The surface this nanobody covers on bacterial 7,8-dihydroneopterin aldolase is made of helices and their flanking loops, with nonpolar side chains lying among charged ones. None of these binders has been made or assayed, so every structure and binding effect is a computed prediction.

Target: MGKIYLKNMKFYAYHGCLGEEKKIGADYVVNLEVTANLENPSKTDKLKDAIDYVLLNEIVGVEMKKRSNLLENVADRIAKSVFNSFTSVDAVKVLVSKKNPPVRGSLDDVSVSIKRKRN

Starting nanobody: EVQLVESGGGVVQPGGSLRLSCAASGSIFSDYNMAWYRQAPGKQRELVALILSRGAIFSADSVKGRFTISRVNAKDTVYLQMNSLRPEDTALYYCYMSAYRSGSIKYYWGQGTLVTVSS

Predicted structure:
């Protein structure tokens, strides 16, 4: 089993429950770890077992553009979309970070991480 | 040597329709992903729609309900049916393909076909 990392994918999005979050938006960073059998393409010589990281990045972007109230919901949606798109994927770890959240203090970000296995 | 050849672009009035096609020439791949991107003057290239080798489809929110991506694997061809066209759809439309070849994923881009929506 091998891992593919898409690190620090940057988005502007409108997640959150607060009115200003829905209207103004915020900067987001997404980190994705995909666990798959990277030897499958050499054994089967078929693309369906290989992972196109260009399109993986685009799929994350599509899901990030769909507004959610909770960061957990968008993180879960990204994981589900990756599983549905690439059958060779056994596990997904998604980290969604909202930069400069509307929280008193000097927080750089608020992050939600989920890990899912194919079942 | 694989080349992507786009066709079907042109000038159309608002509310009109066009059908773009993209054919892979040179070599035939049994499994591949395909997508359409567009780039309007002064803007960054953006995903319009993609279709994965397993048939999963993703589309930009701006074109949902109006544009339909489809593929005919026997012809190594992807189509973009564009309905209810608007002036903001004016752009150079690029075909993208990824395919597994020679131990790795290969990426191909077409030269683009121009779509102009104006009265």
């Amino acid at each position: 089993m091998g891992k593919i990392y898409l690190k620090n994918m940057k988005f502007y999005a409108y997640h959150g429950c607060l009115g200003e979050e829905k209207k103004i938006g915020a900067d987001y960073v997404v980190n994705l770890e995909v666990t798959a059998n990277l030897e499958n393409p050499s054994k089967t010589d078929k693309l369906k077992d290989a992972i196109d990281y260009v399109l993986l990045n685009e799929i994350v972007g599509v899901e990030m553009k769909k507004r959610s109230n909770l960061l957990e919901n968008v993180a879960d949606r990204i994981a589900k979309s990756v599983f549905n798109s690439f059958t060779s994927v056994d596990a997904v770890k998604v980290l969604v970070s909202k930069k400069n959240p509307p929280v008193r203090g000097s927080l750089d970000d608020v992050s939600v991480s989920i890990k899912r296995k194919r079942n | 040597e694989v080349q992507l050849v786009e066709s079907g672009g042109g000038v159309v009035q608002p509310g009109g329709s066009l059908r773009l096609s993209c054919a892979a020439s040179g070599s035939i791949f049994s499994d591949y992903n395909m997508a359409w991107y567009r780039q309007a003057p002064g803007k960054q290239r953006e995903l319009v729609a993609l279709i994965l080798s397993r048939g999963a489809i993703f589309s930009a929110d701006s074109v949902k309900g109006r544009f339909t991506i489809s593929r005919v694997n026997a012809k190594d061809t992807v189509y973009l049916q564009m309905n209810s066209l608007r002036p903001e759809d004016t752009a150079l439309y690029y075909c993208y393909m990824s395919a597994y070849r020679s131990g790795s994923i290969k990426y191909y881009w077409g030269q683009g076909t121009l779509v102009t929506v104006s009265s």

Substitutions are always in the binder, and each variant is compared with the parent, meaning the best design so far.

## Variant 1: position 100

So here's the deal with Y to L at position 100: it is predicted to bind better. In CDR3, the tyrosine rests against target P41 and L47. Leucine keeps both and adds target D45 and K46, suggesting that it settles into this loop more easily. Binder Y107 loses its packing on target Y53, but the variant becomes the parent.

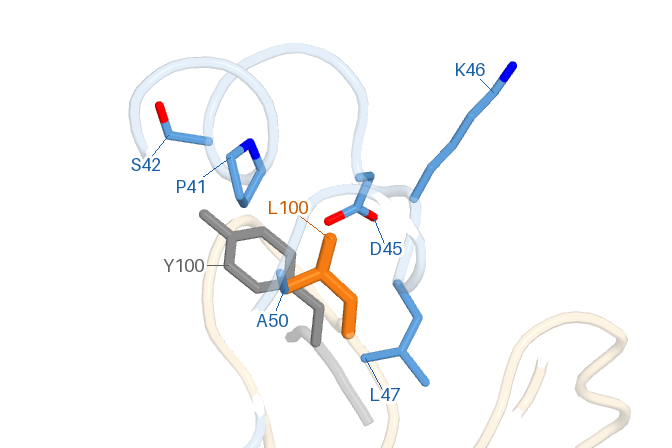
Y (gray, old) to L (orange, new) at position 100, with target residues including P41, D45, K46 and L47 in blue. Each close-up shows one of several predicted models, with close polar atoms joined by dashes; the text counts only contacts that most of the models share.

## Variant 2: position 96

The variant with Y to R at position 96 shows far poorer predicted binding. Y96, in CDR3, hydrogen-bonds to target D52 while lying against V54 and L55. Arginine could in principle pair with the aspartate, but no reliable bound structure emerges, perhaps because the nonpolar neighbors need the ring.

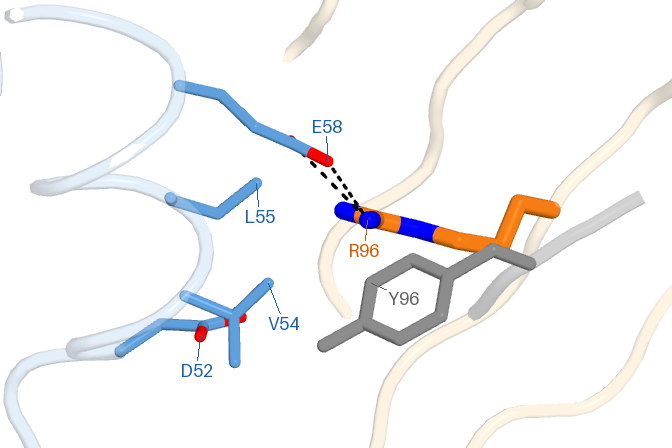
Y to R at position 96, with target D52, V54, L55 and E58.

## Variant 3: positions 52 and 107

L to F at position 52 with Y to R at position 107 is worth a look, because it improves predicted binding. In CDR2, phenylalanine keeps leucine's contacts with target L55 and S85 and extends to the hydrophobic I59 and F86. In CDR3, where tyrosine only grazes the target, arginine forms a salt bridge with D52 and packs against Y53 and V54. Either could contribute, and both carry forward.

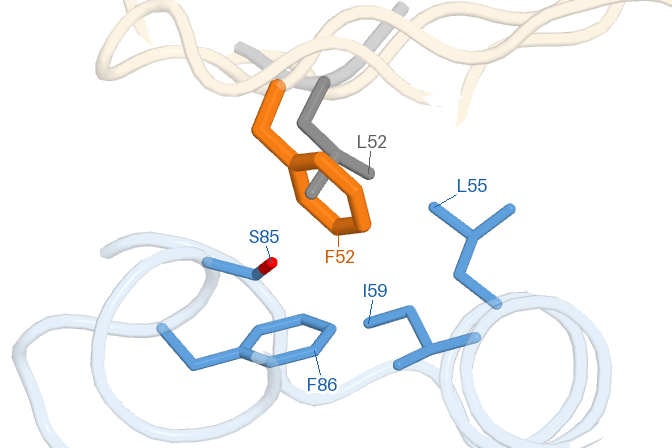
L to F at position 52, with target L55, I59, S85 and F86.

## Variant 4: positions 53 and 98

Here's the deal with S to R at position 53 plus S to P at position 98: modelled binding is far worse, with no dependable placement on the target. Binder S53 only brushes target D49, whereas S98 hydrogen-bonds to target D52. Proline removes that hydroxyl and constrains the backbone, a plausible cause, though the bulky arginine may share the blame.

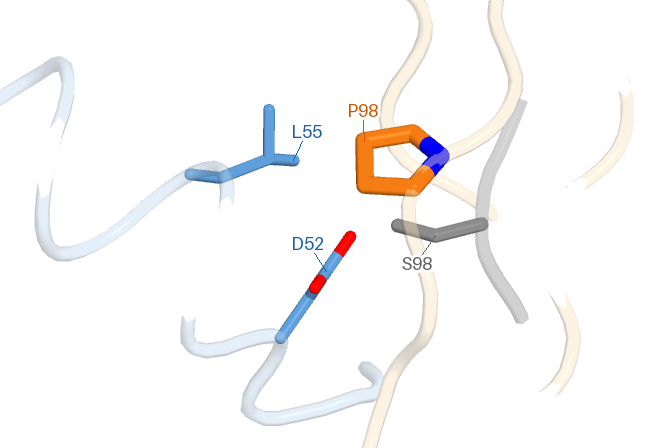
S to P at position 98, laid onto the parent's pose, with target D52 and L55.

## Variant 5: positions 96 and 98

Combining Y to D at position 96 with S to R at position 98 gives far poorer predicted binding and no trustworthy complex. Both original residues hydrogen-bond to target D52. Replacing them together, while putting an acid near that acid, probably undoes this part of the interface.

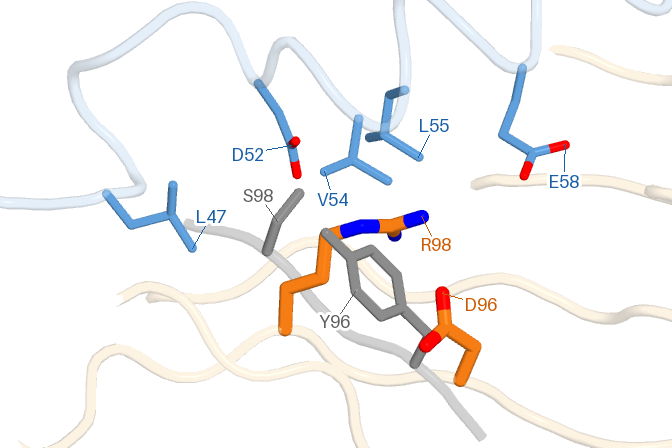
Y to D at position 96 and S to R at position 98, with target D52, V54 and L55.

## Variant 6: position 52

F to Y at position 52 deserves a look, because it severely impairs predicted binding. Phenylalanine sits among target L55, I59, S85 and F86, while the tyrosine variant cannot be placed with confidence. Its extra hydroxyl may lack room or a hydrogen-bond partner in this largely nonpolar spot.

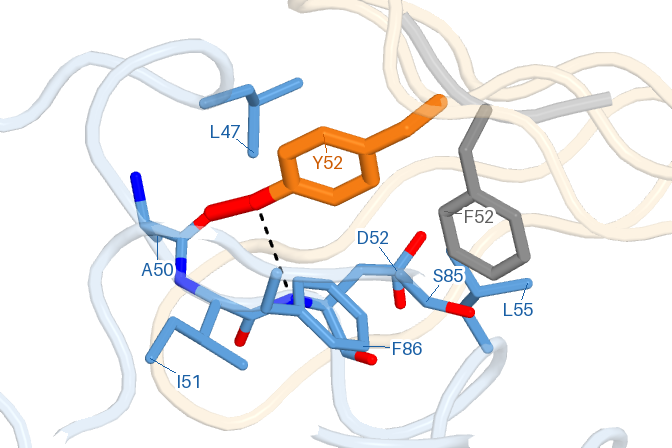
F to Y at position 52, with target residues including L55, S85 and F86.

## Variant 7: position 96

With Y to E at position 96, the story is far worse predicted binding and no convincing bound arrangement. Glutamate gives up the ring against target V54 and L55 and probably repels D52. Since arginine also fares badly here, the sign of the charge is unlikely to be the whole explanation.

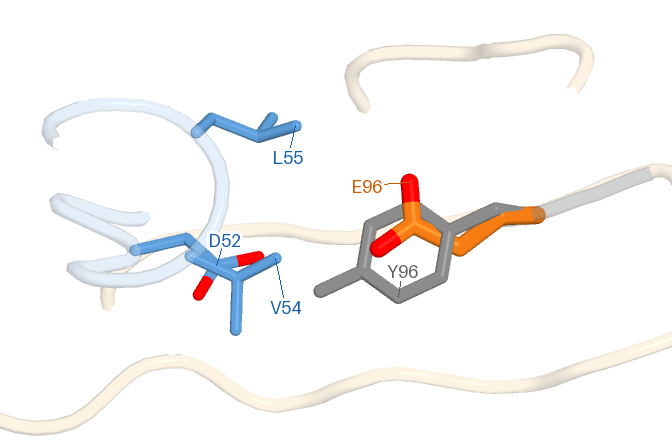
Y to E at position 96, laid onto the parent's pose, with target D52, V54 and L55.

## Variant 8: position 52

The variant with F to L at position 52 shows poorer predicted binding. Leucine still touches target L55 and S85 but no longer reaches I59 or F86, and binder N33 loses a hydrogen bond to the backbone of target A50. Because binder R107 stays, this reversal isolates a benefit from phenylalanine, which the parent keeps.

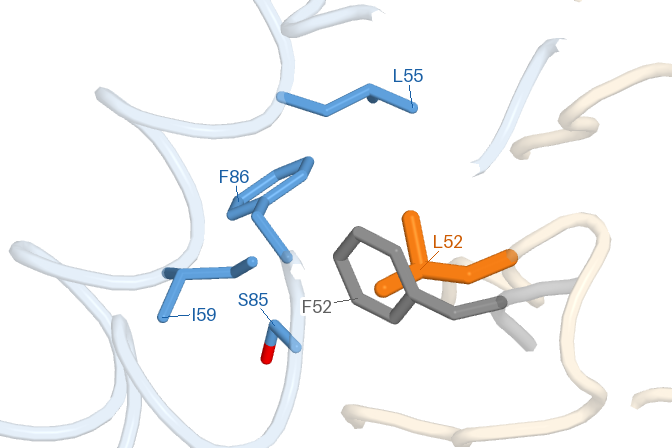
F to L at position 52, with target L55, I59, S85 and F86.

## Variant 9: position 54

R to A at position 54 is worth a look, because it sharply weakens modelled binding. The CDR2 arginine lies against target T87, while alanine makes no lasting contact. Binder S98 and R107 also lose packing against target D52, and the N33 hydrogen bond goes, so the long side chain may help seat the wider interface.

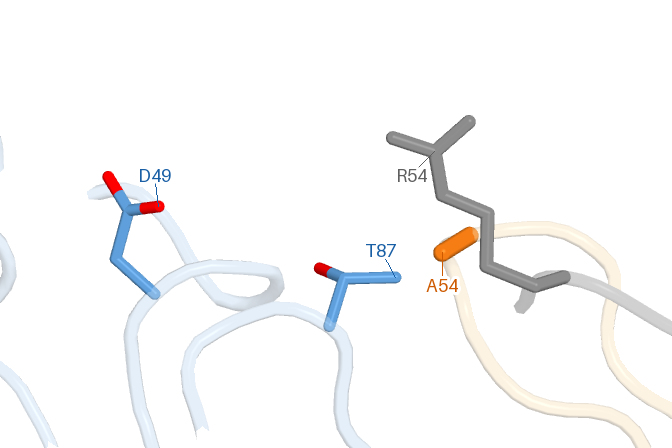
R to A at position 54, with target D49 and T87.

## Variant 10: position 59

So here's the deal with S to L at position 59: predicted binding is about the same. Serine only skims target V62 and leucine finds no steady partner, so the added hydrophobic surface apparently goes unused. The parent keeps serine.

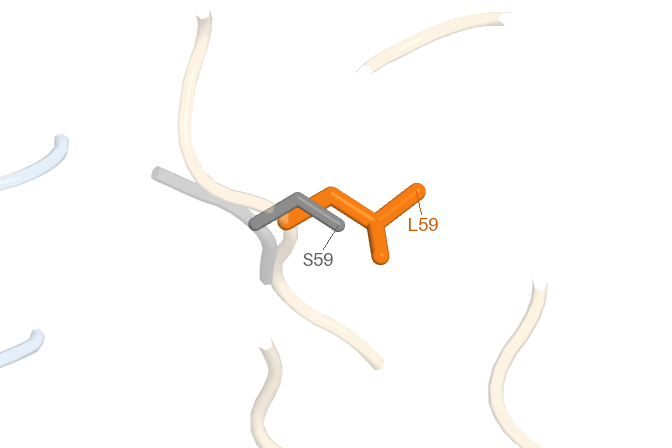
S to L at position 59, with no target residue close enough to draw.

## Variant 11: positions 28 and 32

The variant with I to L at position 28 and Y to G at position 32 shows poorer predicted binding. Neither CDR1 position holds a steady target contact before or after, yet the nanobody shifts. Binder D31 gains contacts along target K46 to K48, while framework residues Y37 and L47 lose their packing against target E58. Glycine may loosen the loop, but the two effects can't be separated.

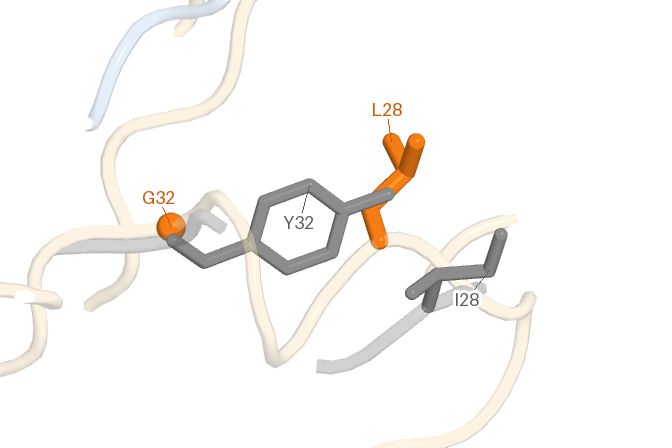
I to L at position 28 and Y to G at position 32, with the parent laid onto the new pose and no target residue near enough to draw.

## Variant 12: position 50

L to R at position 50 merits a look, because it badly impairs predicted binding. The CDR2 leucine rests on target L55, as do binder F52 and Y96. Arginine yields no reliable complex, probably because it pushes a charge into that hydrophobic cluster.

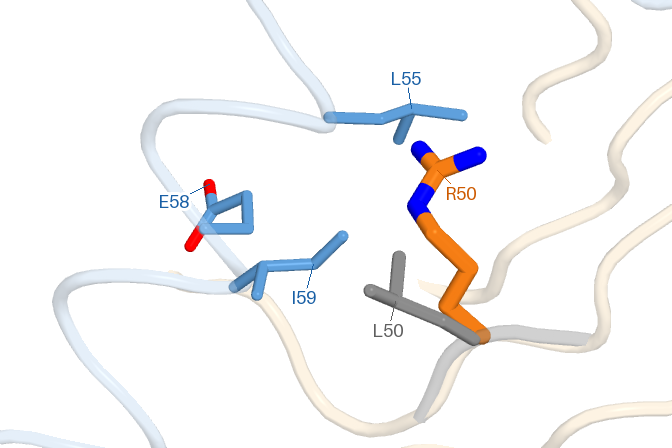
L to R at position 50, laid onto the parent's pose, with target L55, E58 and I59.

## Variant 13: position 58

Here's how F to L at position 58 turns out: it is predicted to bind better. Leucine keeps this CDR2 position against target I59 and V62 but drops S81, and binder R107 loses some packing on target D52. Those contacts don't explain the gain. This variant becomes the parent.

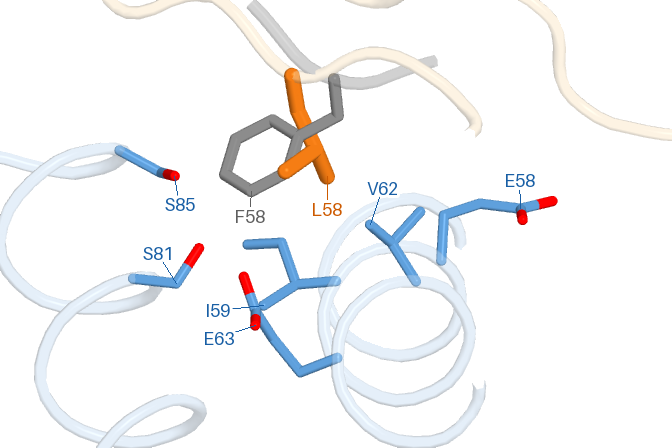
F to L at position 58, with target residues including I59, V62 and S81.

## Variant 14: positions 31 and 33

The variant with D to N at position 31 and N to L at position 33 shows far poorer predicted binding and no credible pose. In CDR1, D31 touches target L47, while N33 contacts target L55 and hydrogen-bonds to the A50 backbone. Leucine's side chain cannot make that bond, so it is the likelier culprit, though neither substitution is tried alone.

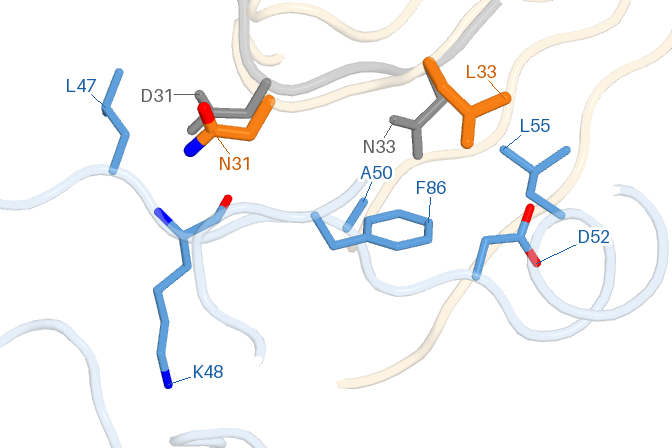
D to N at position 31 and N to L at position 33, laid onto the parent's pose, with target L47, A50 and L55.

## Variant 15: position 99

A to D at position 99 is worth a look, because it greatly impairs computed binding. Alanine makes only glancing contact with target A50, yet aspartate leaves the binding mode uncertain. A new negative charge may be unwelcome near a target loop carrying D49 and D52, or it may disturb CDR3 itself.

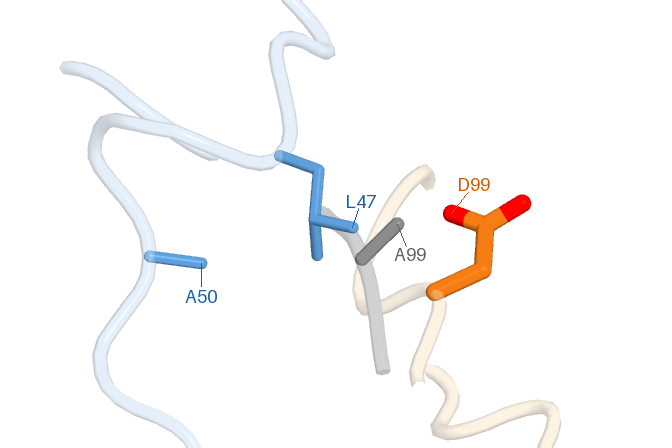
A to D at position 99, with target L47 and A50.

## Variant 16: position 100

The deal with L to Y at position 100 is that predicted binding stays about the same. In this parent, leucine rests on target A50, and tyrosine adds P41 and K48 without a clear benefit. Leucine stays, though its earlier advantage seems to depend on the rest of the interface.

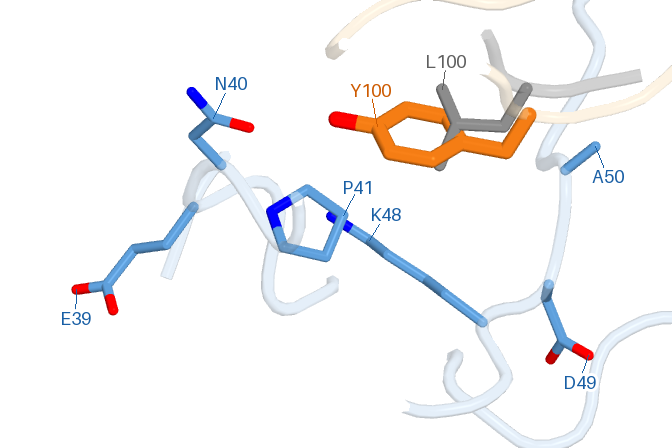
L to Y at position 100, with target residues including P41, K48 and A50.

## What the predictions favor

The best design overall is variant 13: EVQLVESGGGVVQPGGSLRLSCAASGSIFSDYNMAWYRQAPGKQRELVALIFSRGAILSADSVKGRFTISRVNAKDTVYLQMNSLRPEDTALYYCYMSALRSGSIKRYWGQGTLVTVSS

It carries L to F at position 52, F to L at position 58, Y to L at position 100 and Y to R at position 107. It is predicted to bind far better than the starting nanobody, with moderate confidence in the modelled interface.

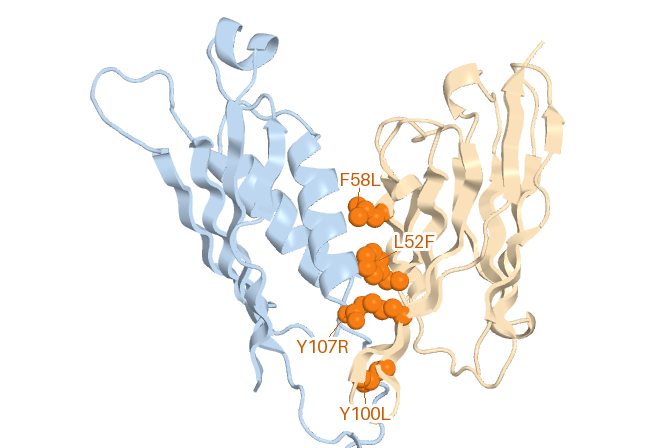
The final complex, with the target pale blue, the binder pale orange and side chains that differ from the start as orange spheres.

The predictions favor hydrophobic cover for target L55, I59, V62 and F86, supplied by binder L50, F52 and L58. Fit seems to matter more than bulk, since phenylalanine beats leucine at position 52 and the reverse holds at 58. Next to that patch, target D52 takes hydrogen bonds from binder Y96 and S98 and a salt bridge from R107. The models also favor keeping binder R54, which in the final design touches target T87, pairs with D49 and bonds to the L47 backbone.

Binder positions 59 and 100 look more forgiving. The predictions argue against charges at 50 and 96, an acid at 99 and a hydroxyl on the ring at 52. They also caution against disturbing binder Y32, N33 and S98, though that evidence comes only from paired substitutions.